The target is a stress-response A/B barrel domain-containing protein from Cytophagales, and the sequence used may be just one domain of it. Its site combines a helical segment near the N terminus, a helical stretch near the C terminus, and neighbouring strands and loops.

Target sequence: MDRRSFVKNASVAAAGAGVMPEAREKLTFVHHVFFWLKNPDNKADYDQMLNALKTLGKLSVIQHAHIGKPVVTEFDKSVTDGTYSFSVMLVFASAKDEQTYLVHPEHKAFIDKNNHLWSKVVVYDSTQI

The binder is a 94-residue minibinder that starts as: GGLSGLSKEEKIEILAEKVEAGEITLKEFLKEVADVLDPSSSSKEMKEEFIEEILAAKTPEEKEEIFEAMVYALAPYSKGPKEVIALFRRVLAQ

Folding the sequences together gives this model.
Amino acid sequence: MDRRSFVKNASVAAAGAGVMPEAREKLTFVHHVFFWLKNPDNKADYDQMLNALKTLGKLSVIQHAHIGKPVVTEFDKSVTDGTYSFSVMLVFASAKDEQTYLVHPEHKAFIDKNNHLWSKVVVYDSTQI
Amino acid sequence: GGLSGLSKEEKIEILAEKVEAGEITLKEFLKEVADVLDPSSSSKEMKEEFIEEILAAKTPEEKEEIFEAMVYALAPYSKGPKEVIALFRRVLAQ
Repeated sequence: MDRRSFVKNASVAAAGAGVMPEAREKLTFVHHVFFWLKNPDNKADYDQMLNALKTLGKLSVIQHAHIGKPVVTEFDKSVTDGTYSFSVMLVFASAKDEQTYLVHPEHKAFIDKNNHLWSKVVVYDSTQI
Repeated sequence: GGLSGLSKEEKIEILAEKVEAGEITLKEFLKEVADVLDPSSSSKEMKEEFIEEILAAKTPEEKEEIFEAMVYALAPYSKGPKEVIALFRRVLAQ
């Protein structure tokens, strides 16, 4: 019944349709992205990026989204990197759900519309242990 | 930077020239491109699935759509994704 097509329908092409061990596929996956804006003091650029991130974070495949700004507390400032503009933490129910997000048309649209705003990106992907 | 200072786009253009010259197959091109986009081994399964889908697609337009999805999935935040996609379109026009 299901066809494996990442491009045509990410939600229908749910990876591993019926053949993968279900328990292993249920471990949560965290996609944590840090963005450095080219012009972090430009309010129009900042607001465009923030609004785009809020829209992206509403995708139904995302279990939870946290969009934040840097905070440096006095207790851990010596080990805190506060130089980024946005911290974007996306939680998925599985690694396959994160793949669905990566190929989603809204993810592509986010990049196409906003790629010019940032100068640096760092991604930390992790899975529950 | 790469070892020679070449960008991802420059490396992929060299690969496109090789497949156009018949030095490597389309499958070999796709494997090399996927590794340029994301050198990590953690994406191996995702790379293999994209490559299988591209090779199985029936039209150049479908192949390009899947390739575009691969570029945005493997290197989502890099510069120049449209240049990489244009290189693939050139390869398919052979």

Every structure here is a model, and every effect on binding comes from a calculation rather than an experiment. Each variant is made from the best design so far, the baseline, and compared with it. Mutations are always in the binder.

## Variant 1: Tyr72→Arg

Tyr72→Arg puts a positive charge in place of an aromatic ring in helix 4. The starting design has no reliable placement on the target, so the tyrosine's contacts are unknown. The mutation is predicted to impair binding and is dropped. The variant cannot be placed either, which leaves no structural explanation.

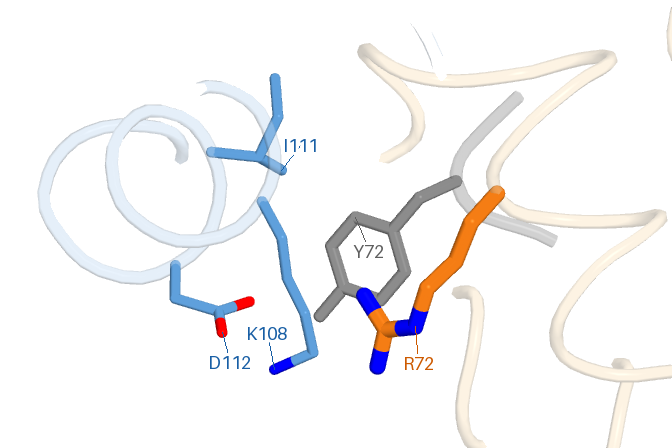
Tyr72→Arg with target Lys108, Ile111 and Asp112, showing the old side chain in gray, the new one in orange and target residues in blue. Here and below, any dashes link polar atoms that lie close in one sampled model; a bond that most other predictions lack is treated as absent in the text.

## Variant 2: Phe50→Ala and Ser78→Gly

Phe50→Ala trims helix 3, and Ser78→Gly alters the loop after helix 4. Neither old residue has contacts we can trust. The pair comes out ahead in the prediction and becomes the baseline. The binder now has a defined position, with Ala50 against target Phe6 and Gly78 making no consistent contact. Alanine may make room for Phe6, or glycine may ease the loop's geometry, but the effects cannot be separated.

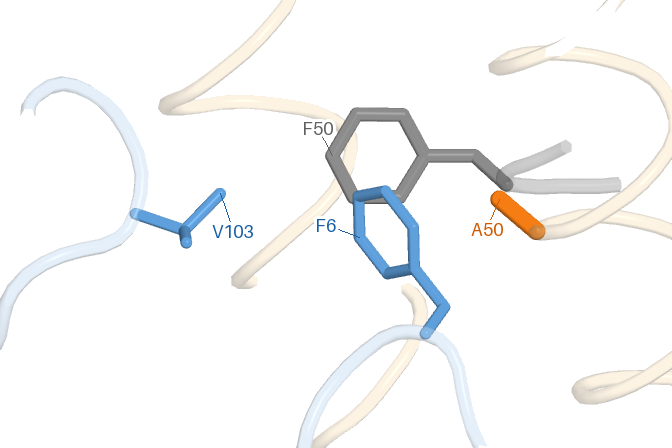
Phe50→Ala with target Phe6 and Val103.

## Variant 3: Lys79→Val

Lys79→Val replaces a loop lysine that has no lasting contact with the target. This variant falls behind in the prediction, so the lysine stays. The binder's placement becomes uncertain, and the contacts do not say why.

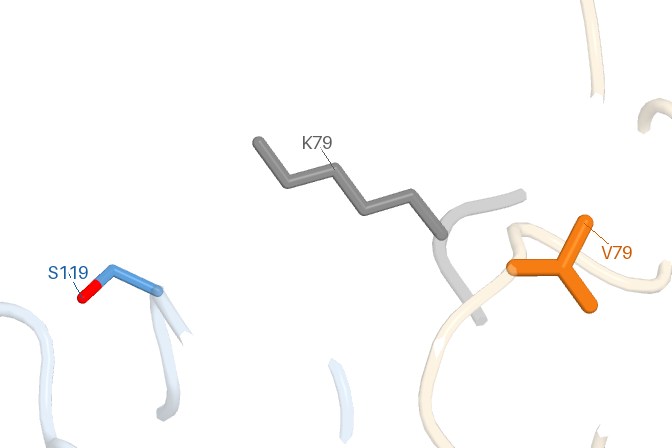
Lys79→Val with target Ser119.

## Variant 4: Glu68→Asp

Glu68→Asp shortens a helix 4 side chain that lies against target Lys108 and forms a salt bridge with it. The change is predicted to impair binding severely and is rejected. No dependable complex emerges. Since the charge is unchanged, the extra methylene of glutamate may matter for reach or packing.

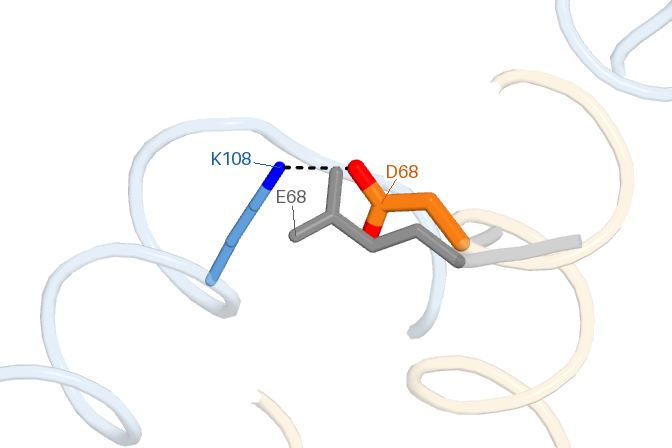
Glu68→Asp with target Lys108.

## Variant 5: Met46→Phe and Lys47→Arg

Met46→Phe and Lys47→Arg both lie in helix 3, where the methionine touches target Phe6 and the lysine has no regular partner. The variant comes out behind in the prediction and is set aside. Its position on the target is unresolved. A rigid ring may fit beside Phe6 less easily than methionine, although the arginine could also be responsible.

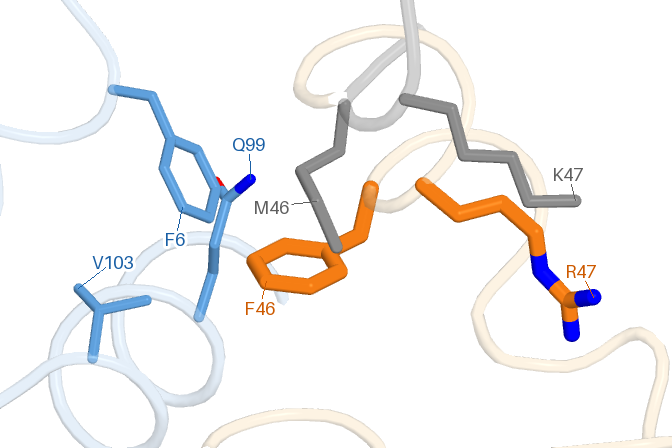
Met46→Phe and Lys47→Arg with target Phe6, Gln99 and Val103.

## Variant 6: Ala69→Asp

Ala69→Asp adds a negative charge to helix 4, where the alanine rests on target Phe6. It is predicted to improve binding and is carried forward. Asp69 still meets Phe6, reaches target Val103 and forms a salt bridge with target Lys108. Elsewhere, binder Tyr77 gains packing against target His31, while binder Glu65 and Ile66 lose theirs against target Val7. Pairing with the lysine's positive charge is the likeliest source of the gain.

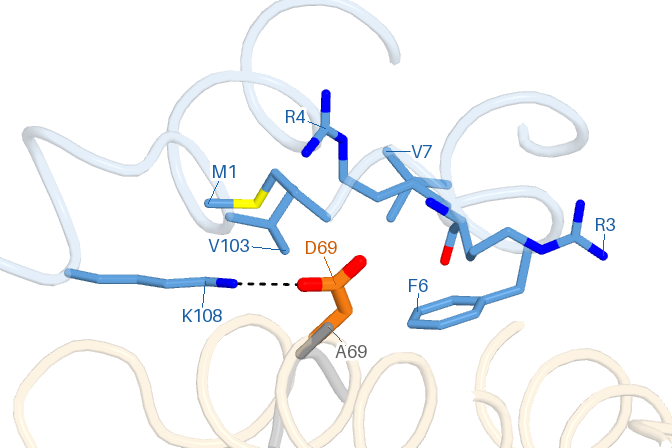
Ala69→Asp with target residues including Arg4, Phe6, Val103 and Lys108.

## Variant 7: Glu65→His

Glu65→His removes a helix 4 acid that has no stable target contact in this baseline. Predicted binding is essentially unchanged, and the glutamate stays. His65 only grazes target Arg4 and Lys108, and a backbone hydrogen bond from binder Gly78 to target Asn115 disappears. Neither difference seems to count for much.

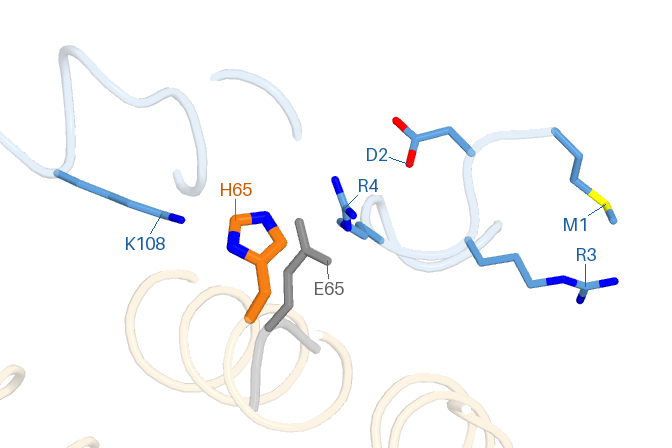
Glu65→His with target Met1, Asp2, Arg3, Arg4 and Lys108.

## Variant 8: Tyr72→Trp and Pro76→His

Tyr72→Trp enlarges a residue that lies on target Lys108 and Ile111 and hydrogen-bonds to Asp112. Pro76→His replaces a loop proline resting on target Leu102. Together they come out far behind in the prediction, and neither is kept. The model no longer settles on a binding position. Tryptophan lacks tyrosine's hydroxyl and histidine lacks proline's backbone restraint, so either loss could be the cause.

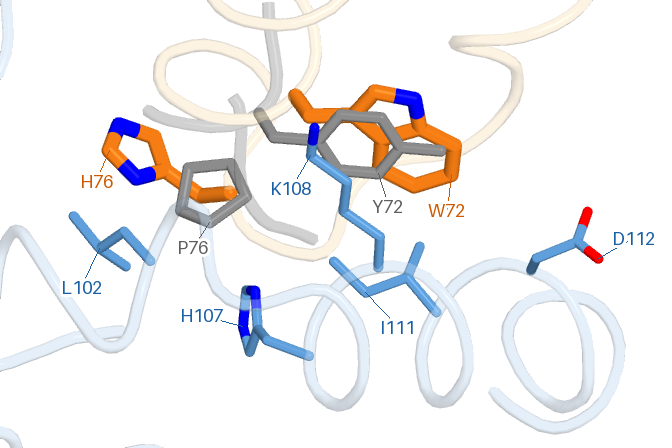
Tyr72→Trp and Pro76→His with target Leu102, His107, Lys108, Ile111 and Asp112.

## Variant 9: Ala73→Ile

Ala73→Ile adds hydrophobic bulk to helix 4, where alanine scarcely reaches target Leu102 and Val103. The variant comes out ahead in the prediction and takes over as baseline. Ile73 packs against target Phe6, Val7 and Val103, probably filling a nonpolar gap between the two helical parts of the site. Binder Glu53 also gains hydrogen bonding to target Ser5, and binder Glu65 a salt bridge to target Arg4, although binder Tyr77 loses contact with target His107.

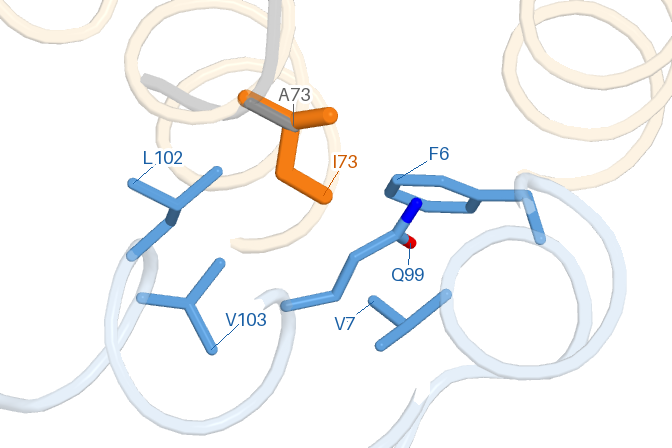
Ala73→Ile with target Phe6, Val7, Gln99, Leu102 and Val103.

## Variant 10: Ile73→Ala and Lys82→Asn

Ile73→Ala removes the side chain lying on target Phe6, Val7 and Val103, while Lys82→Asn replaces a helix 5 lysine salt-bridged to target Asp112. The combination is predicted to impair binding greatly and is discarded. Ala73 just brushes target Leu102 and Val103, and Asn82 hardly meets Asp112. Undoing the isoleucine's packing presumably explains part of the drop, and its size suggests that losing the lysine adds to it.

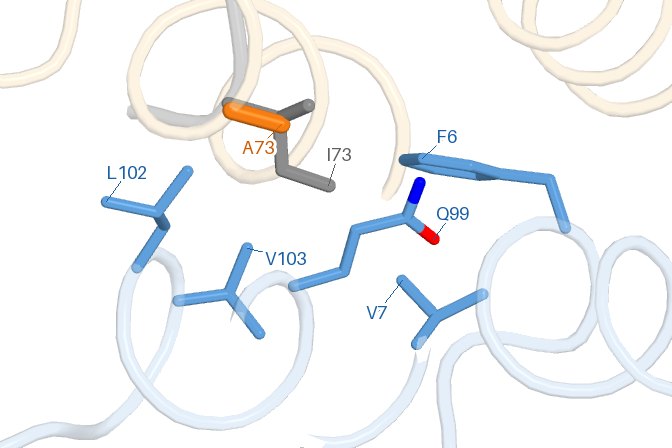
Ile73→Ala with target Phe6, Val7, Gln99, Leu102 and Val103.

## Variant 11: Met46→Leu

Met46→Leu changes a residue that now touches target Phe6 and Ala10. The prediction puts it about level with the baseline, which stands. Leu46 keeps the Phe6 contact but gives up Ala10, and binder Tyr77 regains packing against target His107. Either aliphatic side chain appears adequate here.

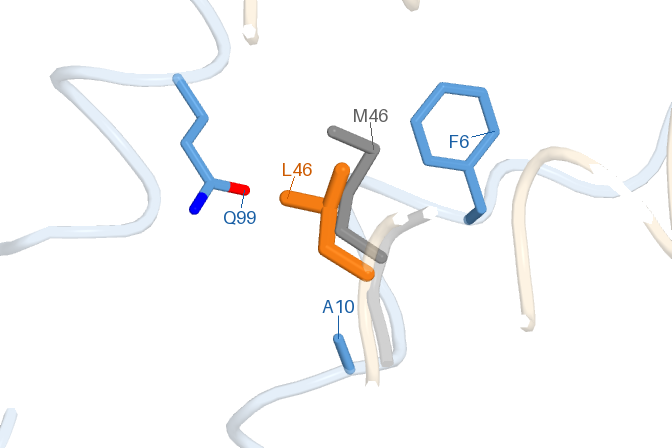
Met46→Leu with target Phe6, Ala10 and Gln99.

## Variant 12: Glu65→Asp and Tyr77→Arg

Glu65→Asp shortens the acid paired with target Arg4. Tyr77→Arg replaces a loop tyrosine that hydrogen-bonds to target His31 and nestles among His31, Val33, Phe35, Ile111, Trp118, Val121 and Val123. This variant lands far behind in the prediction and is dropped. Arg77 packs only against Val121, Asp65 loses the salt bridge, and binder Pro76 leaves target Leu102. A charged side chain probably suits this largely nonpolar pocket poorly, though the shorter acid may share the blame.

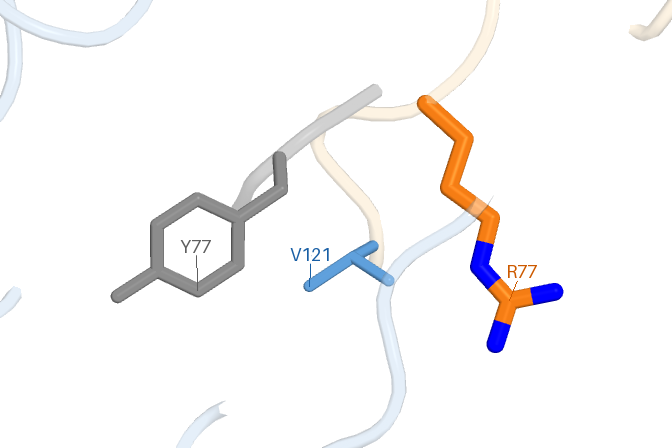
Tyr77→Arg with target Val121, the old binder laid onto the new pose.

## Variant 13: Glu65→Asp and Tyr77→Trp

Glu65→Asp now accompanies Tyr77→Trp, altering the same partners of target Arg4 and of the pocket around target His31. These too are predicted to impair binding sharply, and the baseline holds. Trp77 reaches target Ile111, Trp118, Val121 and Val123 but misses His31, Val33 and Phe35, so the larger ring may not seat fully. Asp65 again loses the salt bridge, and its presence in both variants leaves the cost of replacing the tyrosine uncertain.

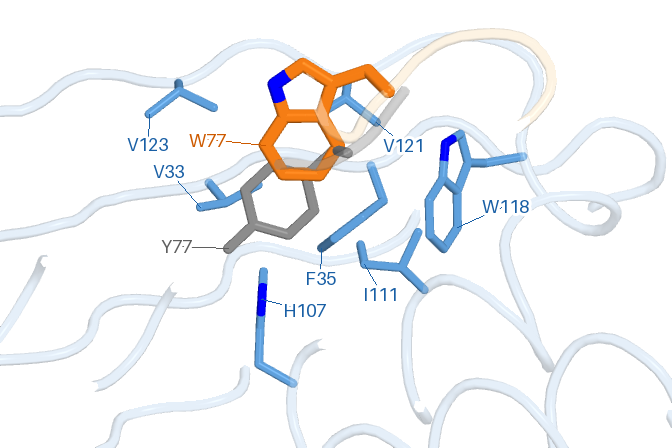
Tyr77→Trp with target Val33, Phe35, His107, Ile111, Trp118, Val121 and Val123.

## Variant 14: Gly80→Asp

Gly80→Asp adds an acidic side chain at a loop position in glancing contact with target Asn115. It makes no appreciable difference to predicted binding and is not adopted. Asp80 finds no steady partner, which may be why it is tolerated, while the backbone of binder Lys79 gains a hydrogen bond to Asn115.

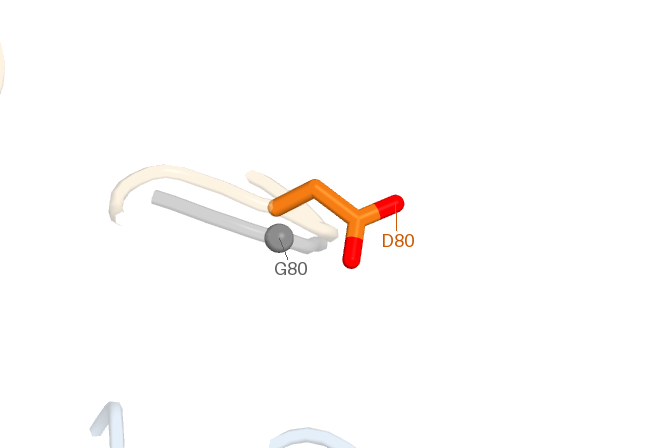
Gly80→Asp, with no target residue near enough to be drawn.

## Variant 15: Lys79→Val and Gly80→Asp

Lys79→Val and Gly80→Asp now come together. In this baseline the lysine hydrogen-bonds to the backbone of target Asn115 and Trp118 and sits near the like charge of target Lys38, while the glycine skims Asn115. The pair is predicted to improve binding, and both mutations enter the baseline.

Val79 and Asp80 touch Asn115 only lightly. Binder Tyr77 regains its hydrogen bond to target His107, and binder Lys82 loses its salt bridge to target Asp112. Relief of repulsion from Lys38 may help. However, valine alone is predicted to impair binding in an earlier baseline and aspartate alone is neutral, so the gain seems to depend on their pairing or on the intervening mutations.

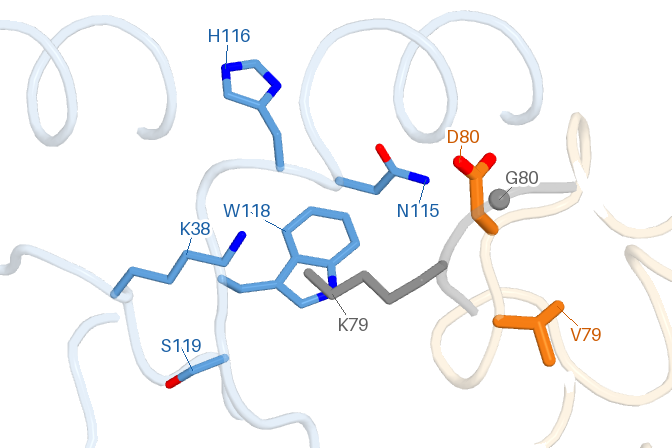
Lys79→Val and Gly80→Asp with target Lys38, Asn115, His116, Trp118 and Ser119.

## Variant 16: Glu68→Asp and Ile73→Tyr

Glu68→Asp shortens the acid lying along target Lys108, and Ile73→Tyr replaces the residue packed against target Phe6, Val7 and Val103. The prediction places this variant behind, so neither is retained. Asp68 keeps the salt bridge but loses the packing. Tyr73 leaves the hydrophobic patch to hydrogen-bond and pack with target Gln99. Lost nonpolar contact at either position could account for the result.

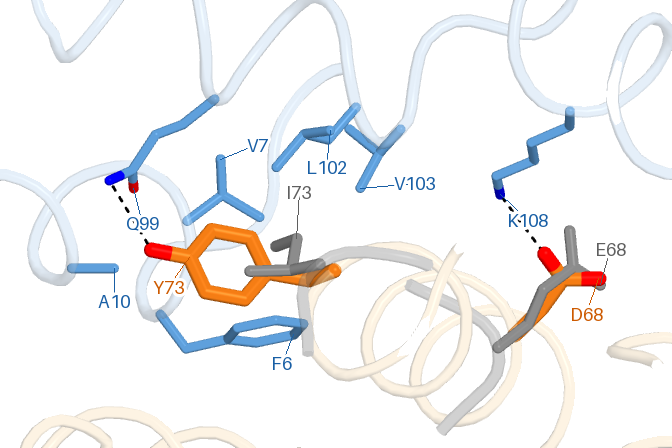
Ile73→Tyr and Glu68→Asp with target residues including Phe6, Val7, Gln99, Val103 and Lys108.

## Variant 17: Asp69→Leu and Asp80→Thr

Asp69→Leu removes an acid that now forms salt bridges with target Arg4 and Lys108 and touches Phe6 and Val103. Asp80→Thr changes a residue that only brushes target Asn115. The mutations are predicted to impair binding heavily and are rejected. The binder can no longer be placed with confidence. Losing the acid between two positive charges is the more plausible cause, though it is not tested alone here.

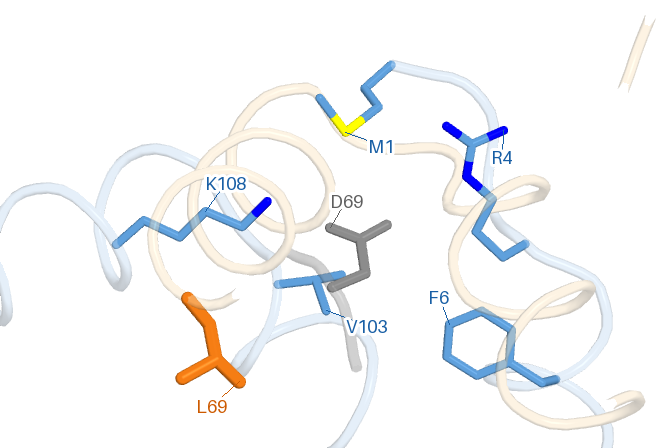
Asp69→Leu with target Met1, Arg4, Phe6, Val103 and Lys108, the variant laid onto the earlier design's pose.

## What the target wants from a binder

The best design is variant 15, which comes out far ahead of the start in the prediction and has a confidently modelled interface. It carries Phe50→Ala, Ala69→Asp, Ala73→Ile, Ser78→Gly, Lys79→Val and Gly80→Asp.

Final sequence: GGLSGLSKEEKIEILAEKVEAGEITLKEFLKEVADVLDPSSSSKEMKEEAIEEILAAKTPEEKEEIFEDMVYILAPYGVDPKEVIALFRRVLAQ

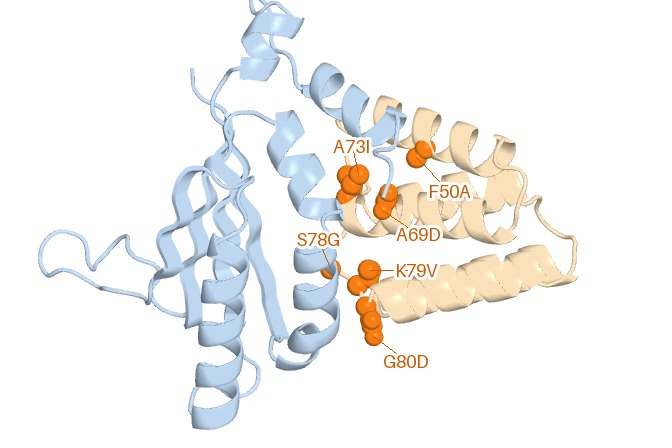
The whole final complex, with the target pale blue, the binder pale orange and side chains that differ from the start as orange spheres.

The predictions favor surrounding target Phe6 with small or medium aliphatic side chains: methionine or leucine at binder position 46, alanine at 50, and isoleucine at 73, which also reaches target Val7 and Val103. Designs with an aromatic ring at these positions fare worse, though always alongside another difference. Binder Glu53 edges this patch by hydrogen-bonding to target Ser5.

They also favor acids facing target Arg4 and Lys108. Aspartate at binder position 69 and glutamate at 68 have the clearest support, and shortening the latter is best avoided. The case for binder Glu65 is less certain.

Further along the binder, the preferred models keep Tyr72 against target Lys108, Ile111 and Asp112, Pro76 on target Leu102, and Lys82 beside target Asp112. Binder Tyr77 fills the pocket over the strands, with a ring for the nonpolar surface and a hydroxyl suited to target His31 and His107. Variants replacing these residues, all double mutants, fall far behind, so the predictions argue against larger or charged substitutes for the tyrosines. Binder positions 78 to 80 make little direct contact in the final model, and mutations there are best judged together and in the design that will carry them.